# Minibinder variants against bacterial dihydroneopterin triphosphate 2'-epimerase

The binder covered a patch of loops and helices on bacterial dihydroneopterin triphosphate 2'-epimerase, where leucine and phenylalanine side chains lay among charged ones. Every structure and binding outcome described here came from computation, and none was measured.

Target sequence: MNPATAVIRISNLRLRTFIGFNPDERTKQQDVVINVEIHHELRPAALHDDVSGALDYKAISKAIIRHVEQGRFLLLEKLTHDLIGICSRDPAVLQARVTVDKPHALRFADSVSITLEYQAQSARASHEVHHDNHPRPLSQAS

Starting binder, 65 residues: GITDEEAEKMYEKMSDIFKKKLTAPGLTAETYEENFASLSLFDDYFNAKEWDLAEEVFKAAKASQ

Co-folded model of the target and the binder:
């Protein structure tokens, strides 16, 4: 039996941090906006209403908040890379996508952003053989 | 060990070093990735307040210029 899967989205998480190389950026916090999408297996316990089997999205959110607010960053790419690591730590995570926006980083633009993706090796194998139309990473015919 | 004030000065110097290294003309993808990995390690140690380890990465970055 293929495991059931679910998607968690954390939308427009607004935090403040130090981000950038310029002297004013190193001494004055800026807003960042974070979007997370995590595709994960539902552990058997979660399918039976056992909280020990659920992906702990509150712990993930708290780790993101702590990392961003307590840290300082020179590169937007580094911050985004750190967050993808936090979001993909649990072995139940099959795919993760993290986007970090730096609002007003360019004159006349709303923001500059970096998006990084993670895909677990087991998810890559299931995705590569998925050819027939079916709704989940169940077995696929090719 | 270094003091918090010395750590802040180190951070400022590291910022200047990596701004130059990551924006240098003719930067190859390989060199960019090496510089990114070095900066990433420095940021990790600095954010954990591991000043001695951050200083080791900083010295290596200076020596490789």
């Amino acid at each position: 039996m293929n495991p059931a899967t679910a998607v968690i989205r954390i939308s427009n998480l607004r935090l403040r941090t130090f981000i950038g190389f310029n002297p004013d950026e190193r001494t004055k916090q800026q807003d960042v906006v974070i979007n997370v999408e995590i595709h994960h297996e539902l552990r058997p316990a979660a399918l039976h209403d056992d909280v020990s089997g659920a992906l702990d999205y509150k712990a993930i959110s708290k780790a993101i908040i702590r990392h961003v607010e307590q840290g300082r960053f020179l590169l937007l790419e580094k911050l985004t890379h750190d967050l993808i690591g936090i979001c993909s730590r649990d072995p139940a995570v099959l795919q993760a996508r993290v986007t970090v926006d730096k609002p007003h980083a360019l004159r006349f633009a709303d923001s500059v952003s970096i998006t990084l993706e993670y895909q677990a090796q087991s998810a890559r194998a299931s995705h590569e053989v998925h050819h027939d139309n079916h709704p989940r990473p169940l077995s696929q015919a090719s | 060990g270094i003091t918090d004030e010395e750590a802040e000065k180190m951070y400022e110097k590291m910022s200047d070093i990596f701004k130059k290294k990551l924006t240098a003309p003719g930067l190859t993808a390989e060199t960019y990735e090496e510089n990114f990995a070095s900066l990433s390690l420095f940021d990790d140690y600095f954010n954990a307040k591991e000043w001695d380890l951050a200083e080791e990465v900083f010295k290596a970055a200076k020596a490789s210029q």

The target's loops supplied F21, N22 and the stretch from G71 to L75, while its helices supplied R26, E77, K78, H81 and D82. The binder faced this surface with helices 1 and 2. Each step was made on the best design so far and compared with it.

Step 1. Y to E at position 11 in helix 1 was paired with D to Q at position 44 in helix 2. Y11 had rested against target R26, R72 and L74, and D44 had formed a salt bridge with target K78. Predicted affinity was lower, and neither substitution was kept. The variant could not be placed reliably on the target. Losing the aromatic packing, the charge pair or both may have been responsible.

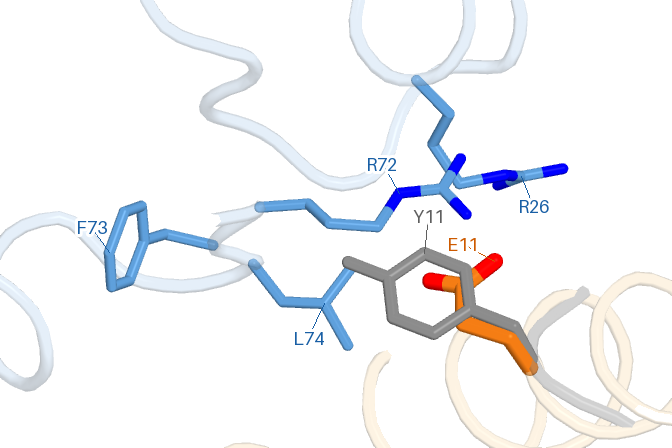
Y to E at position 11, overlaid on the earlier pose near target R26, R72 and L74, with the old side chain gray, the new one orange and target residues blue. Here and below, any dashes link polar atoms that lie close in one sampled model; the text counts only contacts that most of the models share.

Step 2. The substitution was S to N at position 40, where the helix 2 serine had sat against target K78. It gave lower predicted affinity and was dropped. No dependable binding geometry emerged, but the larger amide may have been hard to fit beside the lysine.

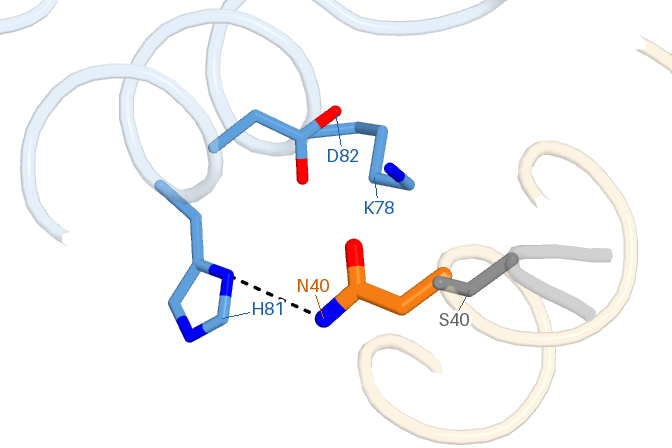
S to N at position 40, with target K78, H81 and D82.

Step 3. Y to F at position 11 removed only the hydroxyl from the ring that lay against target R26, R72 and L74. Affinity was predicted to be lower, so tyrosine stayed. The modelled complex was too uncertain to interpret. The hydroxyl seemed to matter, although the tyrosine's contacts, which included no hydrogen bond to the target, did not explain why.

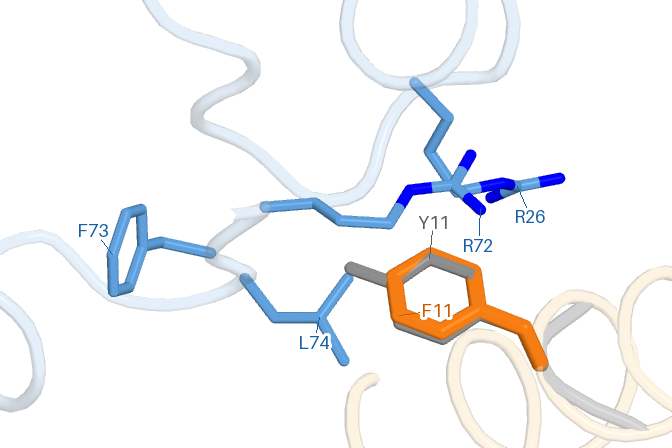
Y to F at position 11, overlaid on the earlier pose beside target R26, R72 and L74.

Step 4. In helix 2, N to H at position 47 replaced a residue that touched target G71 and hydrogen-bonded to the backbone of target R72. The variant had lower predicted affinity and was set aside. Its placement was unresolved. A backbone partner demands a particular distance and angle, which the histidine ring perhaps could not supply.

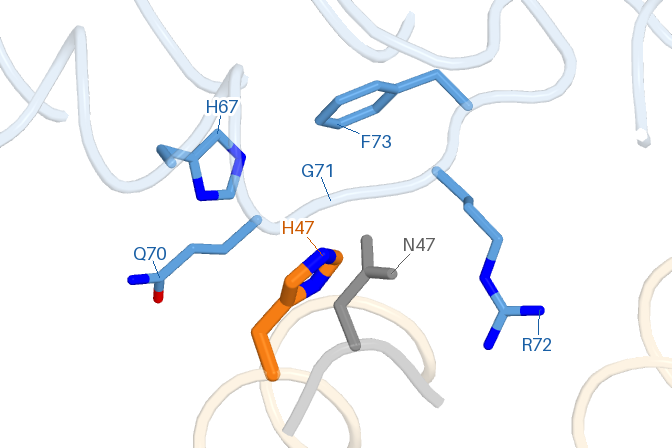
N to H at position 47, with target G71, R72 and F73.

Step 5. Helix 2 received Y to R at position 32 and S to W at position 40. Y32 had only grazed target L75 and E77, while S40 had contacted target K78. Predicted affinity came out lower, and both were discarded. There was no trustworthy complex to inspect. Crowding at position 40 would agree with step 2, though the arginine may also have contributed.

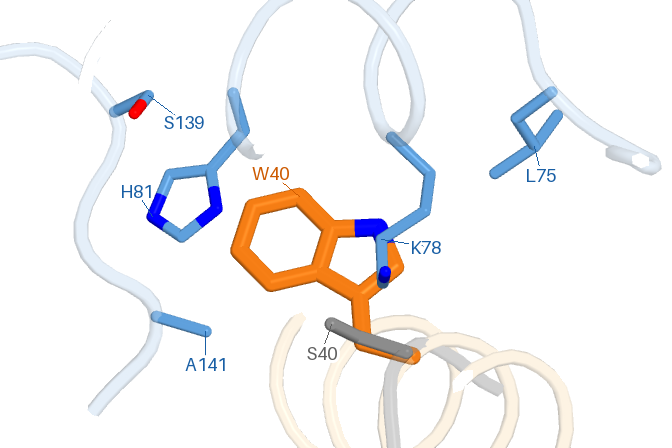
S to W at position 40, with target L75, K78 and H81.

Step 6. S to I at position 15 put a branched hydrophobic residue into helix 1. The serine had hydrogen-bonded to target R26 and the backbone of F21, and had packed against R26 and L74. With predicted affinity lower, the starting design stood. The variant had no reliable docked position, leaving lost hydrogen bonds and added bulk as possible causes at this stage.

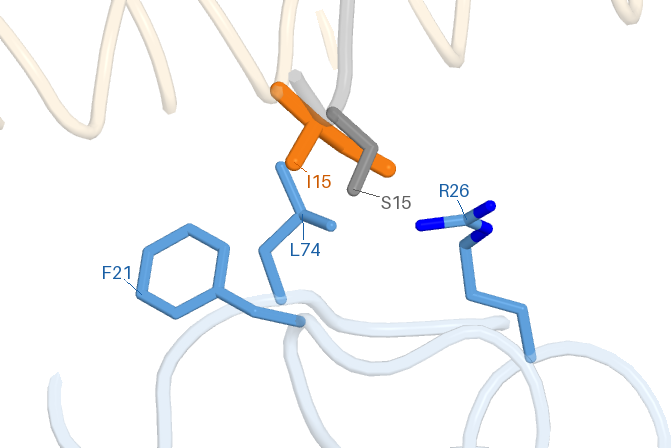
S to I at position 15, with target F21, R26 and L74.

Step 7. D to E at position 44 and N to Q at position 47 each lengthened a side chain by one methylene. D44 had paired with target K78, and N47 had met target G71 and the R72 backbone. The result was lower predicted affinity, and neither was retained. The binding arrangement was uncertain. Since both functional groups were preserved, reach or flexibility probably mattered at one or both sites.

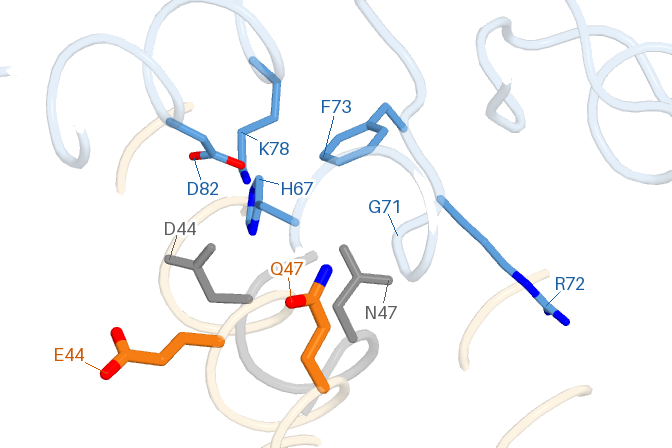
N to Q at position 47 and D to E at position 44, with target G71, R72, K78 and D82.

Step 8. D to Q at position 43 exchanged a helix 2 carboxylate for a longer, neutral amide. The aspartate had made only glancing contact with target R72, F73, L74 and K78. Predicted affinity was far higher, and this became the best design so far. Q43 hydrogen-bonded to the backbones of target R72 and L74 and packed against F73, L74 and K78. Binder S40 also gained a hydrogen bond to target K78. Glutamine probably suited the loop because it reaches farther and can both donate and accept hydrogen bonds, whereas a carboxylate only accepts.

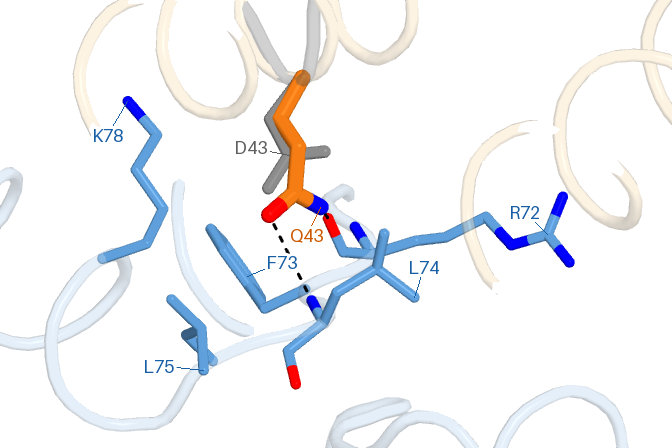
D to Q at position 43, with the old binder overlaid on the new pose near target R72, F73, L74 and K78.

Step 9. S to A at position 15 came with F to M at position 18, both in helix 1. S15 had hydrogen-bonded to target F21 and R26, and F18 had brushed F21. The pair gave higher predicted affinity and was carried forward. A15 still packed against target R26 and L74 without the hydrogen bonds, while M18 remained at the fringe of F21. Those bonds thus appeared dispensable, pointing to bulk as the problem in step 6, but neither substitution could be credited alone.

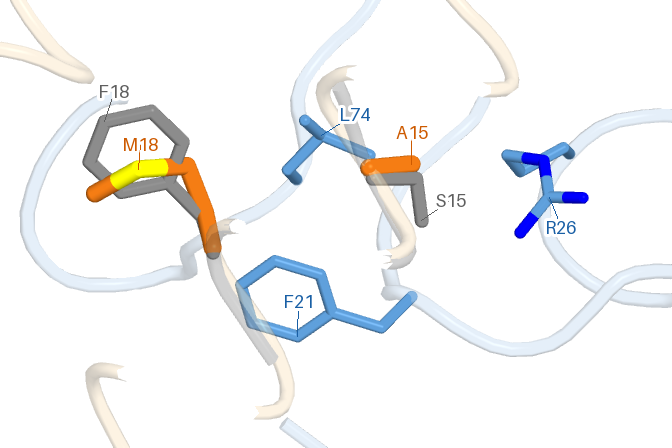
S to A at position 15 and F to M at position 18, with target F21, R26 and L74.

Step 10. E to Q at position 8 in helix 1 was combined with F to G at position 36 in helix 2. E8 had formed a salt bridge with target R72, and F36 had covered target L75, E77 and K78. Far lower predicted affinity ruled the pair out. No convincing placement was found. Glycine removed a large packing surface and may have loosened the helix, while neutralizing E8 may have added to the cost.

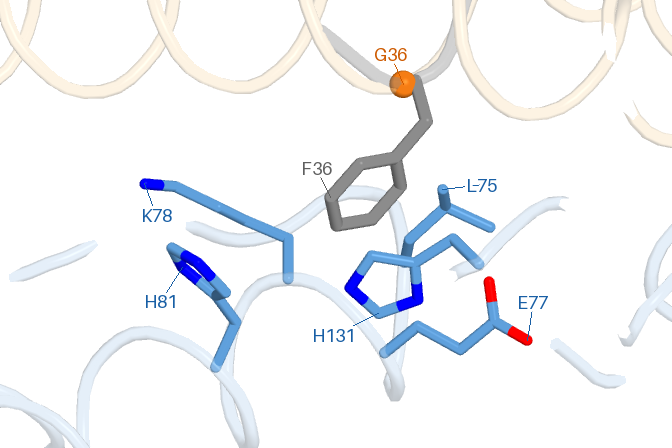
F to G at position 36, overlaid on the earlier pose beside target L75, E77 and K78.

Step 11. F to M at position 36 swapped the ring lying across target L75, E77 and K78 for a flexible hydrophobic chain. Predicted affinity was much lower, so phenylalanine remained. M36 packed only against L75, and a backbone hydrogen bond between binder S40 and target K78 disappeared. The site seemed to need the breadth of a ring as well as hydrophobicity.

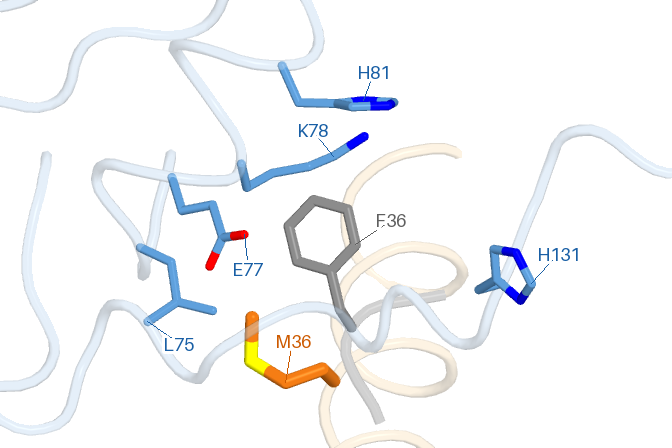
F to M at position 36, with target L75, E77, K78 and H81.

Step 12. The substitutions were A to R at position 29 and D to W at position 44, both in helix 2. A29 had no lasting contact with the target, while D44 had paired with target K78 close to the like-charged D82. This variant was far lower in predicted affinity and went no further. R29 stayed out of steady contact, W44 leaned on Q140 and S142 at the target's C-terminus, and binder S40 lost a hydrogen bond to K78. Losing these interactions with the lysine probably outweighed any relief of repulsion, although an effect of R29 could not be excluded.

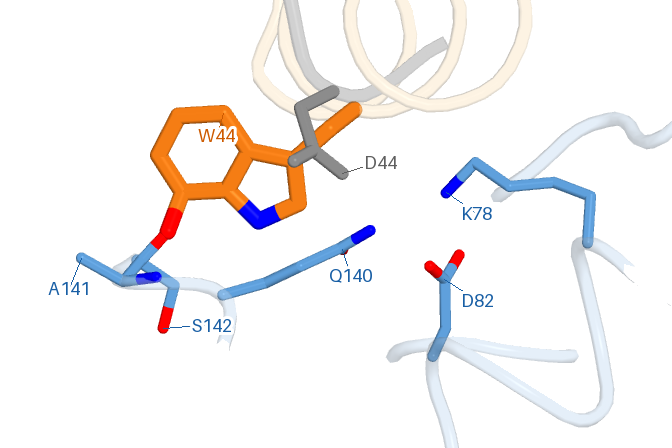
D to W at position 44, with target K78, D82, Q140 and S142.

Step 13. E to D at position 12 in helix 1 accompanied E to N at position 33 in helix 2. By then E12 both packed against target R26 and formed a salt bridge with it, whereas E33 had no consistent target partner. Predicted affinity was higher, and both substitutions entered the best design so far. D12 kept the same interactions, and N33 likewise found no partner. The contacts did not explain the gain or show which change produced it.

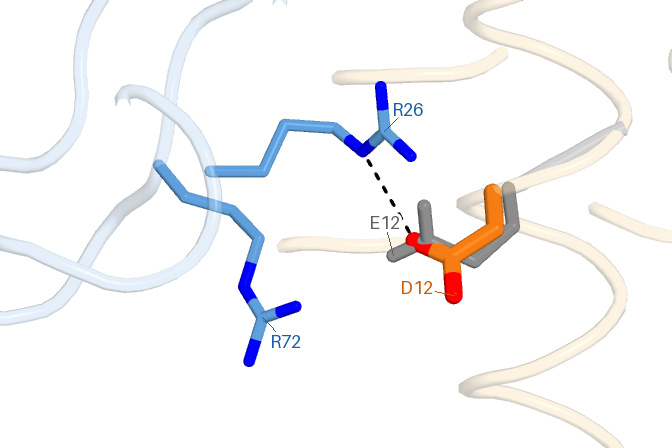
E to D at position 12, with target R26 and R72.

Step 14. A to I at position 15 enlarged the side chain tucked against target R26 and L74. Affinity was predicted to be far lower, and alanine was retained. The complex could not be modelled with confidence. Because alanine had no side-chain hydrogen bonds to lose, the result supported the idea that this space was too tight for a branched residue.

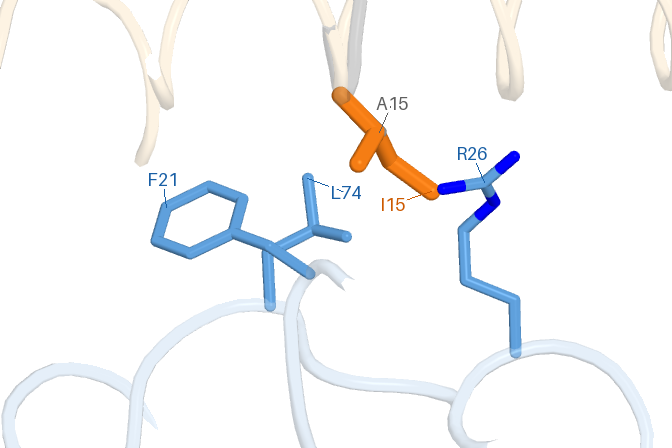
A to I at position 15, overlaid on the earlier pose near target F21, R26 and L74.

Step 15. Q to W at position 43 was made together with N to Q at position 47. Q43 had hydrogen-bonded to the target backbone at R72 and L74, and N47 at R72. Predicted affinity was much lower, so neither was adopted. W43 contacted target H67, R72, F73 and K78 and kept the R72 bond but lost the one to L74, while Q47 only skimmed the loop. Binder D12 no longer packed against target R26, and the backbone hydrogen bond between binder S40 and target K78 was gone. The larger residues may have shifted the whole binder.

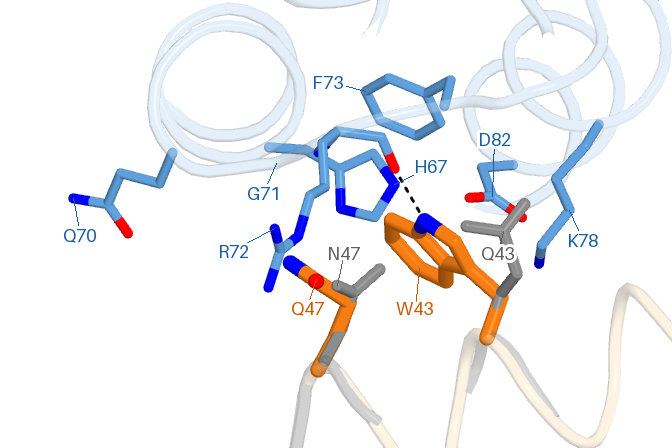
Q to W at position 43 and N to Q at position 47, with the old binder overlaid on the new pose near target H67, G71, R72, F73 and K78.

Step 16. M to F at position 18 was paired with N to D at position 47. M18 had lightly touched target F21, and N47 had engaged target G71 and the R72 backbone. The combination had lower predicted affinity and was not kept. Binder F18 and L22 now packed against target F21, but D47 held no stable contact. Binder S40 lost its hydrogen bonds to target K78, and Q43 its packing against target F73. Loss of the amide donor at position 47 plausibly outweighed the added packing, though the substitutions were not separated.

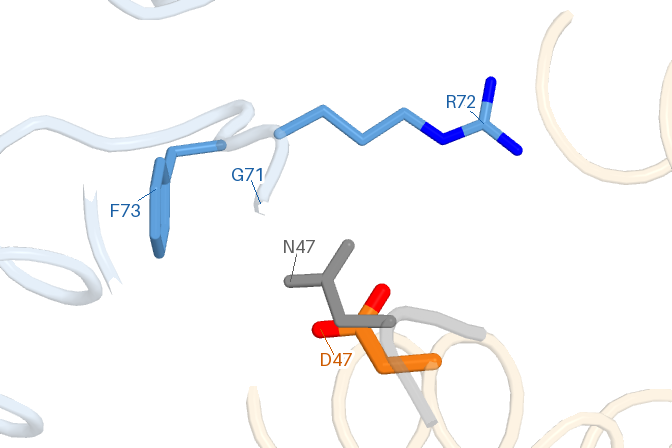
N to D at position 47, with target G71, R72 and F73.

The best design overall came from step 13 and had far higher predicted affinity than the start, with a confidently modelled interface. It carried D12, A15, M18, N33 and Q43.

Final binder: GITDEEAEKMYDKMADIMKKKLTAPGLTAETYNENFASLSLFQDYFNAKEWDLAEEVFKAAKASQ

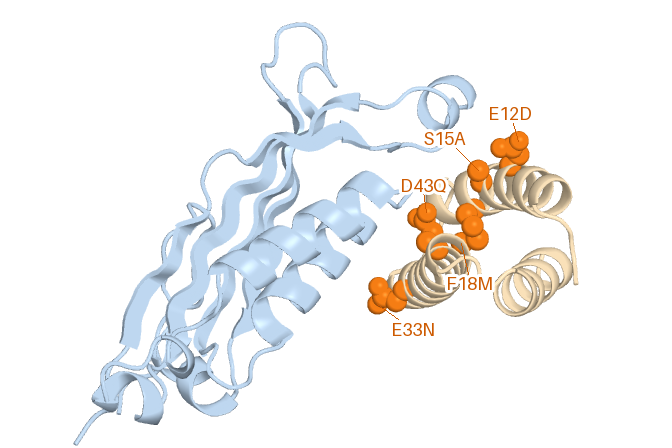
The whole final complex, with the target pale blue, the binder pale orange and the side chains that differ from the start shown as orange spheres.

On helix 2, the predictions favored amides of the right length facing the target's loop backbone: glutamine at position 43, the only gain traced to a single substitution, and asparagine at 47. They also favored phenylalanine at 36 over target L75, E77, K78 and H81, with a small serine at 40 and, less certainly, aspartate at 44 beside target K78. On helix 1, they favored tyrosine at 11 and a small residue at 15 against target R26 and L74. Acidic residues at 8 and 12 paired with target R72 and R26, though neither was varied alone. The predictions argued against bulk at binder positions 15 and 40, removing the hydroxyl at 11 or the ring at 36, and trading the backbone hydrogen bonds at 43 and 47 for larger or negatively charged side chains.